Antibody Fv variants against a Microgenomates group toxin

Target, a toxin from the Microgenomates group: MKPVRFSEEKNAWLKVNRGIDFEEISKSIKKGKIVKVINHPNKKRYPKQRMFLVNSRNYIFIVPFIEESEYIFLKTIYPSRKYTKQYLKVRRILK

Starting Fv, numbered sequentially along each chain: VH: EVQLVQSGAEVKKPGASVKVSCKASGYTLTSRYMHWVRQAPGQGLEWIGGILPNKSTAFYRRKFQGRVTMTADTSTSTVYMELSSLRSEDTAVYYCARYTYGDGELKYYWGQGTLVTVSS VL: DVQVTQSPSSLSASVGDRVTITCRSSQSGDDFLQQFLYSWYLHKPGKAPQLLIYEGDYLFSGVPDRFSGSGSGTDFTLTISSLQPEDFATYYCQQSESMPWTFGQGTKVEIK

Predicted complex (target, then binder):
Amino acid sequence: MKPVRFSEEKNAWLKVNRGIDFEEISKSIKKGKIVKVINHPNKKRYPKQRMFLVNSRNYIFIVPFIEESEYIFLKTIYPSRKYTKQYLKVRRILK
Amino acid sequence: EVQLVQSGAEVKKPGASVKVSCKASGYTLTSRYMHWVRQAPGQGLEWIGGILPNKSTAFYRRKFQGRVTMTADTSTSTVYMELSSLRSEDTAVYYCARYTYGDGELKYYWGQGTLVTVSS
Amino acid sequence: DVQVTQSPSSLSASVGDRVTITCRSSQSGDDFLQQFLYSWYLHKPGKAPQLLIYEGDYLFSGVPDRFSGSGSGTDFTLTISSLQPEDFATYYCQQSESMPWTFGQGTKVEIK
Repeated sequence: MKPVRFSEEKNAWLKVNRGIDFEEISKSIKKGKIVKVINHPNKKRYPKQRMFLVNSRNYIFIVPFIEESEYIFLKTIYPSRKYTKQYLKVRRILK
Repeated sequence: EVQLVQSGAEVKKPGASVKVSCKASGYTLTSRYMHWVRQAPGQGLEWIGGILPNKSTAFYRRKFQGRVTMTADTSTSTVYMELSSLRSEDTAVYYCARYTYGDGELKYYWGQGTLVTVSS
Repeated sequence: DVQVTQSPSSLSASVGDRVTITCRSSQSGDDFLQQFLYSWYLHKPGKAPQLLIYEGDYLFSGVPDRFSGSGSGTDFTLTISSLQPEDFATYYCQQSESMPWTFGQGTKVEIK
């Protein structure tokens, strides 16, 4: 896999605003914790974006990225209970 | 069982300061934000700021910048919010809240609230 | 700052009614991903706010399944399929797209 890159400014922002950062995500990726790679659902608006589904903390995070010729650039991070339920065994899922 | 237990109600005069505590029981403070939210009488909920206890890093809503200080004592699993230069409009119930992702779920907790009354 | 606007500001309804509350974000974002940063709370006087829905449509642990969330882009909806006496409260949507996290103005649900 190509080297992973990201904005240090965005990384600091994510740490403050979402309690997760690219450093943690990159470590999970290096440990083989990408459970799926999907296209962005809105291909017309985001035709080049794909998304890693990354297991960190036994929770799935959505990580939009763009693949460049020499590297993969991570854009941001979202938590996803939907994909956590779909891809991970969880001890307590309501209903 | 995780609980957030806050300090008791306070009555203050305009211009004073108040320091509200929030103690976590059932777990040790971690690298996850503790948030503070208030509700003034007849008003909606308003986020004040949050603190990352193990690094003592805090972020405040601009409206409160310069009047609010958040601190943590990890040895007692307690976070504090201090609001200075109190005005009558700071009369509110103040809540601490925490949530974190892990073990396949969202873990979410709020304190019981602390009424701060600012009156002359 | 990201503002969130709820409607209606209040409503009256009977036990058993279907209730719908809407929330609109002032920030245009990713049509698909933005929803994961929205939550719904129930609040009663003298009690801490209670999380009902997070990530737009996911029911929080222990919350009755008469509550549901939906939405995409900037528009989000909380639905109570069959209003119960204990649902008499004020409801807030909240964005966590960026700090400061902001709540909607609230919707007071009153029982007729």

All structures and outcomes here are model predictions, not experimental measurements.

1. VH F59M scored about level with the starting design, which remained the current lead. In CDR-H2, methionine rested against target V16 as phenylalanine had, suggesting that either hydrophobic side chain could cover that valine. Elsewhere, VH T100 and Y101 gained hydrogen bonds to target R57, while VL M99 lost its bond to target N17.

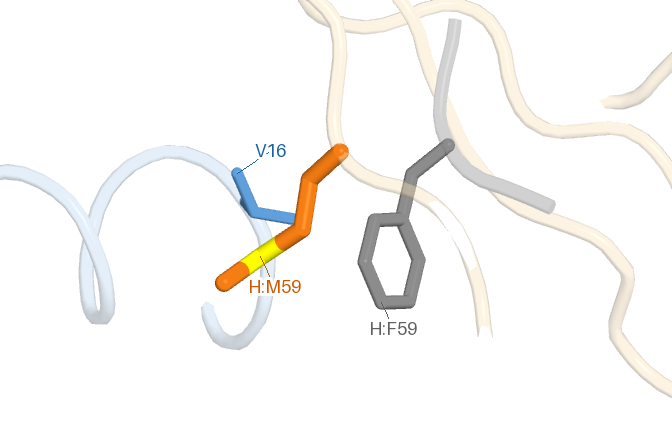
VH F59M beside target V16, with the old side chain gray, the new one orange and the target blue. Only one of the repeated predictions is pictured each time, with dashes for its possible hydrogen bonds; the text counts only contacts that most of the models share.

2. With VH Y101N, the design was inferior to the current lead by the score. The CDR-H3 tyrosine had lain against target Y59 and P79. The variant could not be placed reliably, but a small, polar asparagine probably made a poor partner for those rings.

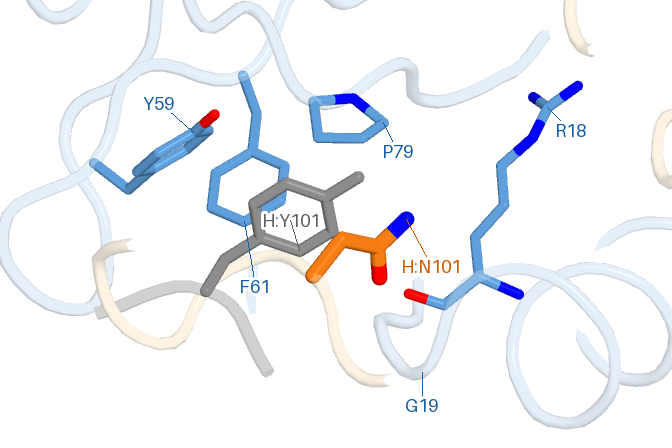
VH Y101N with target Y59, F61 and P79.

3. Combining VH D103Q with VL E55I, E97Q and M99F gave an inferior score. No dependable pose emerged. VL E55 in CDR-L2 had hydrogen-bonded to target Y59 and the R81 backbone, which an isoleucine side chain cannot do, and VL M99 had covered target V16 and N17. The cost could not be assigned to any one mutation.

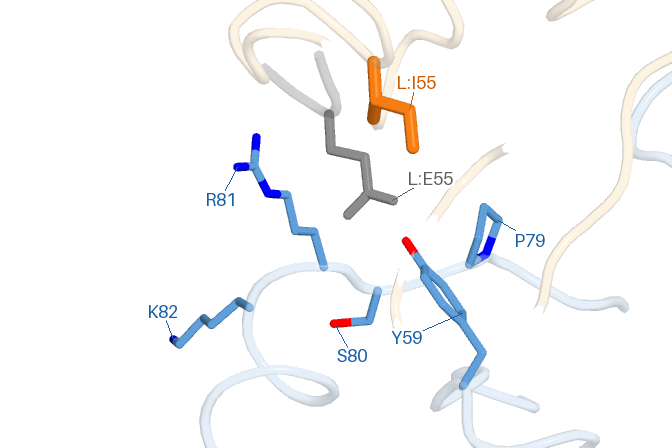
VL E55I with target Y59, P79, S80 and R81.

4. VH D103K and G104W, together with VL E55V and S98Y, were far inferior by the score. In the current lead, VH D103 and G104 paired backbone to backbone with target R57 and N58. The new arrangement was uncertain. A positive charge near target R57, a bulky tryptophan in the loop and the loss of the VL E55 carboxylate were all plausible liabilities.

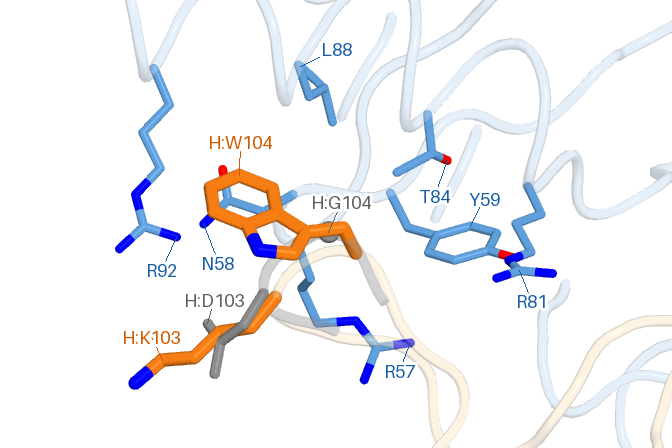
VH G104W and D103K with target R57, N58, Y59 and R81.

5. The design carrying VH T57E and E105P plus VL L37M and M99S came out inferior. The two VH positions had made little or no contact, whereas VL L37 had leaned on target R18 and Y78, and VL M99 on target V16 and N17. Serine may have given up packing, or proline may have bent CDR-H3, but there was no trustworthy pose to check.

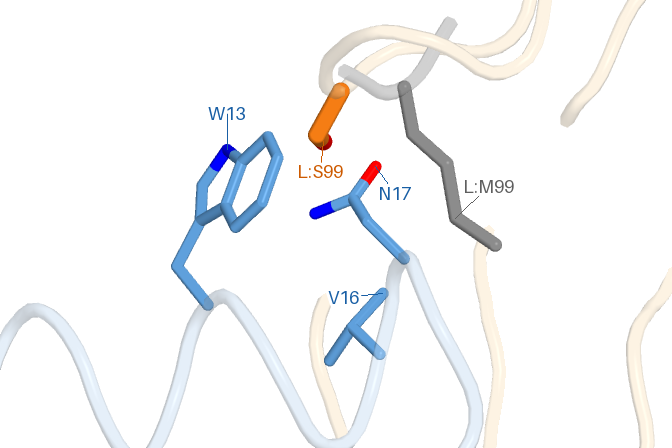
VL M99S with target W13, V16 and N17.

6. VH D103Q alone left the score essentially unchanged and was not kept. Glutamine preserved the main-chain hydrogen bond with target R57, which does not require an acidic side chain, and the VH Y101 backbone gained a bond to the same arginine. This pointed to the VL mutations, or the combination, as the trouble in design 3.

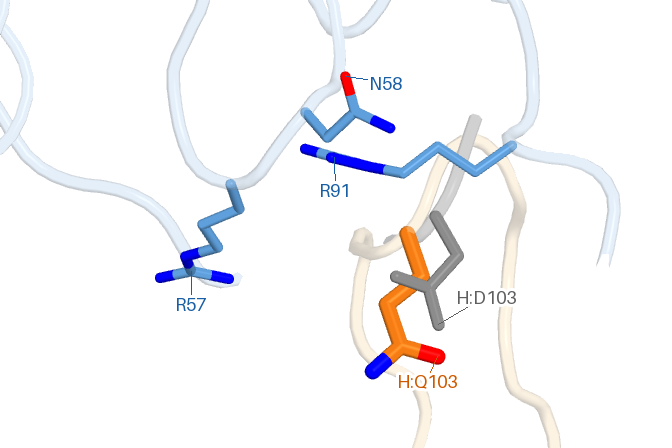
VH D103Q with target R57, N58 and R91.

7. VH E105G was inferior to the current lead by the score. This CDR-H3 glutamate had only grazed target Y59 and R81, and the variant's placement was unclear, so the contacts did not explain the drop.

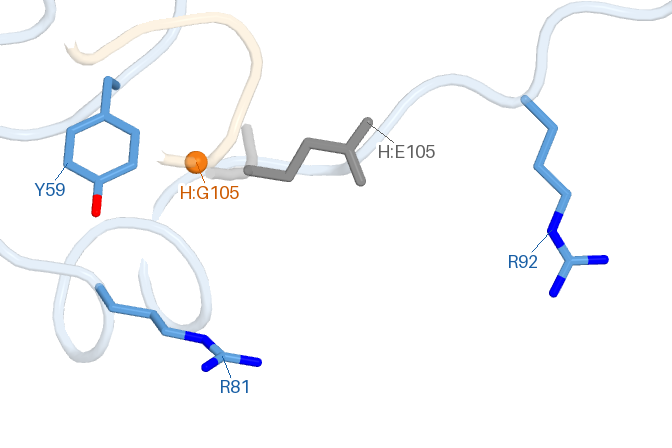
VH E105G with target Y59, R81 and R92.

8. VH R32Y, Y101N and G104T with VL Y58N produced a far inferior score. VH R32 had sat against target R57 despite their like charges, VH G104 had bonded to target N58 and R81 through its backbone, and VL Y58 had flanked target R81. No reliable complex was predicted. VH Y101N had already been costly alone, but the shares of the other mutations could not be separated.

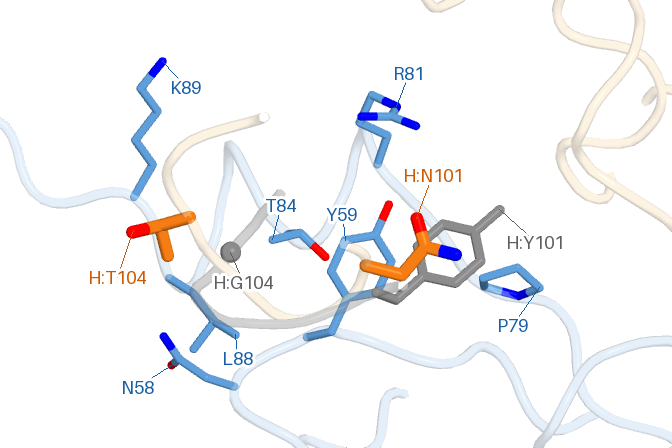
VH Y101N and G104T with target N58, Y59, P79 and R81.

9. The framework mutation VL Y54L proved inferior by the score. Tyrosine had both packed against target R81 and hydrogen-bonded to it. Leucine has neither the flat ring nor the hydroxyl, so poorer support for that arginine was a reasonable inference, although the new pose was uncertain.

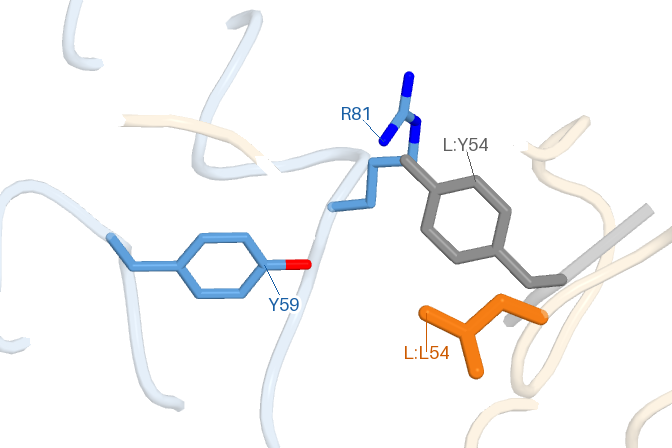
VL Y54L with target Y59 and R81.

10. VH D103H with VL F32M, L33E and F36V was inferior to the current lead. The three CDR-L1 residues had covered a largely hydrophobic patch formed by target P41, M51, I62 and Y78. Burying a glutamate there would be expensive, and valine has less reach than phenylalanine. Without a dependable pose or separate variants, both explanations stayed tentative.

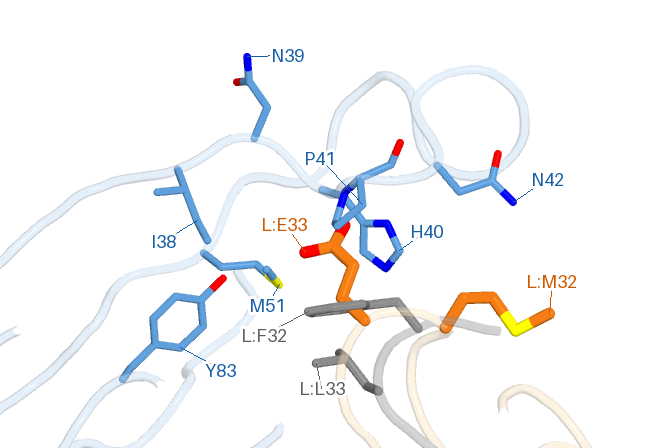
VL L33E and F32M, laid onto the earlier design's pose, with target H40, P41, N42 and M51.

11. VH Y33T was far superior by the score and became the current lead. The CDR-H1 tyrosine had contacted target V16, while threonine fitted against both K15 and V16. Nearby, VH H35 now packed against target V16 and hydrogen-bonded to its backbone, and VH L52 reached target K15. The smaller side chain probably let this target helix settle closer to VH.

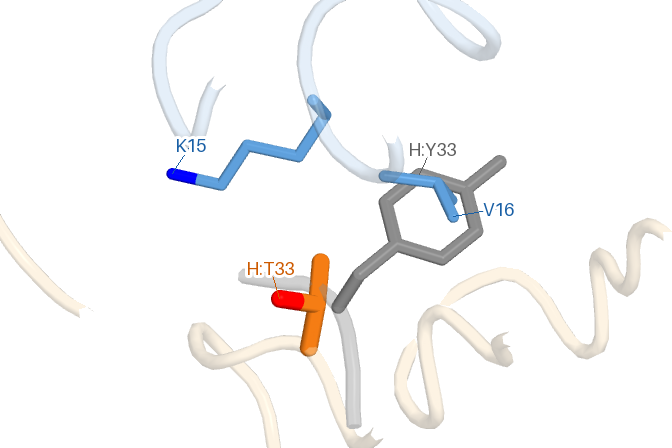
VH Y33T with target K15 and V16, the old binder laid onto the new pose.

12. Adding VH L52P gave a superior score, and the mutation was carried forward. Leucine had touched target K15, whereas proline spanned K15 and V16, and VH S56 gained a hydrogen bond to that lysine. The compact ring may have shaped CDR-H2 to the helix, apparently outweighing the loss of backbone bonds from VH G104 to target R81 and from VL E97 to target R18.

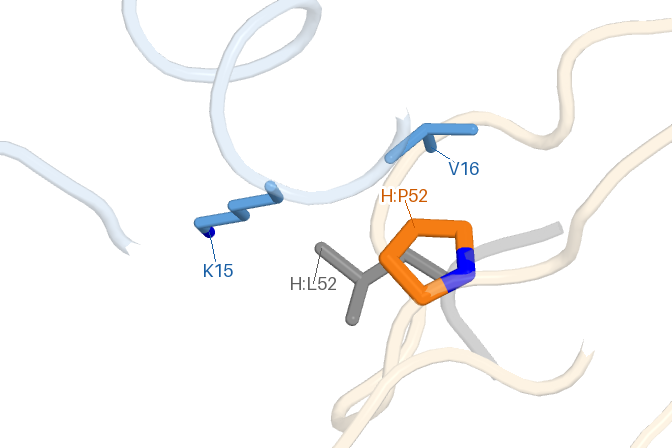
VH L52P with target K15 and V16.

13. VH Y101I and G104S plus VL L33Y and S98W made a design far inferior to the current lead. VH I101 kept the packing against target Y59, F61 and P79, VL Y33 hydrogen-bonded to target H40, and VL position 98 stayed peripheral. However, VH S104 lacked the backbone pairing with target N58, and VL Y33 no longer covered target P41. Either loss might have mattered, but neither was isolated.

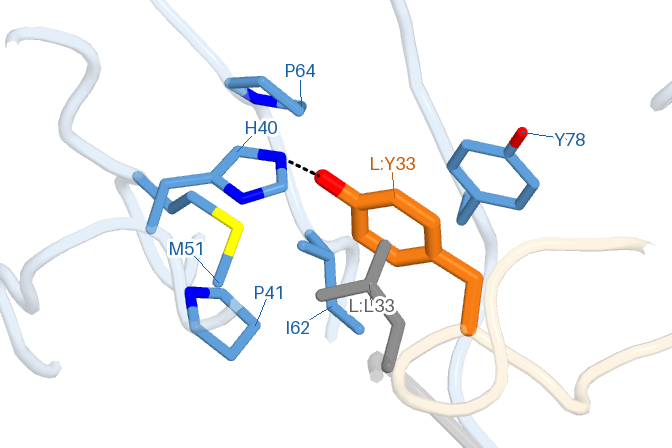
VL L33Y with target H40, P41, M51, P64 and Y78.

14. VH E105W roughly tied with the current lead and was not retained. Glutamate had only brushed target Y59. Tryptophan lay against target R81, and VH Y99 gained hydrogen bonds to the backbone of target N17 and R18, yet these additions brought no clear benefit.

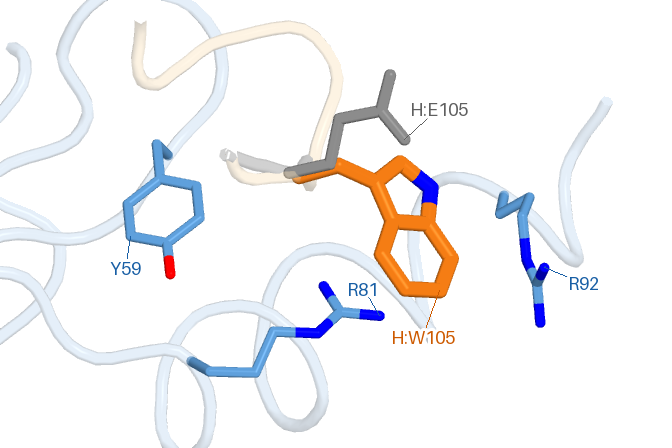
VH E105W with target Y59, R81 and R92.

15. VH E105G, now made on the lead containing VH Y33T and L52P, scored about the same and was not kept. Glycine, like glutamate, made only marginal contact with target Y59. The mutation had been inferior in design 7, so its effect seemed to depend on the surrounding interface.

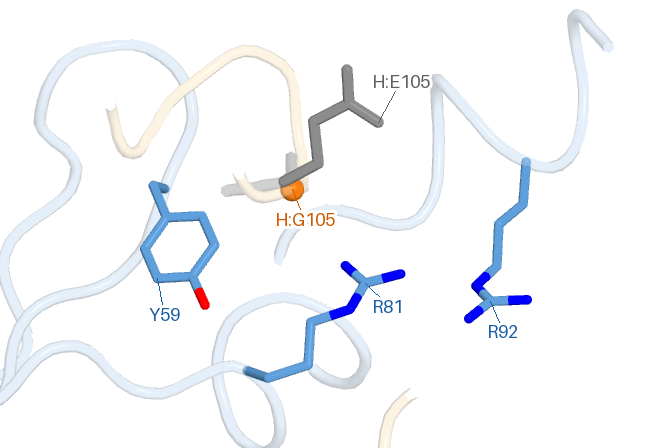
VH E105G with target Y59, R81 and R92.

16. VH S56G, G102S and G104T with VL Y58N were superior by the score, and all were kept. VH T104 preserved the backbone pairing with target N58, restored the backbone bond to R81 and nestled against T84, L88 and V90, a surface suited to its methyl group. VH G56 gave up the bond to target K15, VH S102 made only glancing contact, and VL N58 still flanked target R81. Elsewhere, VH Y99 gained bonds to the backbone of target N17 and G19. Threonine was a plausible contributor, but it was never tested alone, and both it and VL Y58N had also appeared in the far inferior design 8.

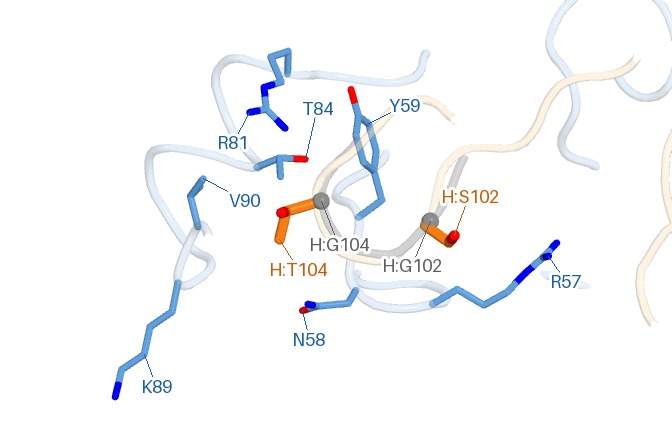
VH G104T and G102S with target R57, N58, R81, T84 and V90.

Design 16 was the best overall and far superior to the start by the score. It carried VH Y33T, L52P, S56G, G102S and G104T plus VL Y58N, and its interface was predicted with confidence.

Final sequence: VH: EVQLVQSGAEVKKPGASVKVSCKASGYTLTSRTMHWVRQAPGQGLEWIGGIPPNKGTAFYRRKFQGRVTMTADTSTSTVYMELSSLRSEDTAVYYCARYTYSDTELKYYWGQGTLVTVSS VL: DVQVTQSPSSLSASVGDRVTITCRSSQSGDDFLQQFLYSWYLHKPGKAPQLLIYEGDNLFSGVPDRFSGSGSGTDFTLTISSLQPEDFATYYCQQSESMPWTFGQGTKVEIK

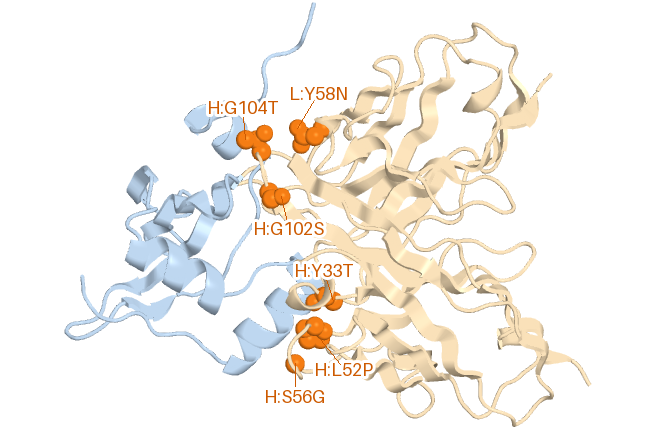
The final complex, with the target pale blue, the binder pale orange and side chains that differ from the start as orange spheres.

Against this target, the predictions favored compact side chains facing the helix at K15 and V16. Threonine at VH 33 and proline at VH 52 each helped as single mutations. Around them, VH H35 bonded to the target backbone, VH 59 accepted either phenylalanine or methionine, and VL M99 and W101 engaged target N17.

In CDR-H3, they favored a large hydrophobic residue such as tyrosine at VH 101, over target Y59, F61 and P79. The backbone of VH 103 and 104 paired with target R57 and N58, with aspartate or glutamine acceptable at the first position and threonine at the second in the best design. On the other chain, the preferred designs kept hydrophobic VL F32 and L33 over target P41, M51 and Y78, and VL Y54 and E55 beside target R81.

The clearest mutations to avoid were VH Y101N and VL Y54L, while replacing VH E105 brought no gain. Glutamate or tyrosine at VL 33, aliphatic residues at VL 55, and tryptophan or serine at VH 104 also warranted caution, though they appeared only in combinations.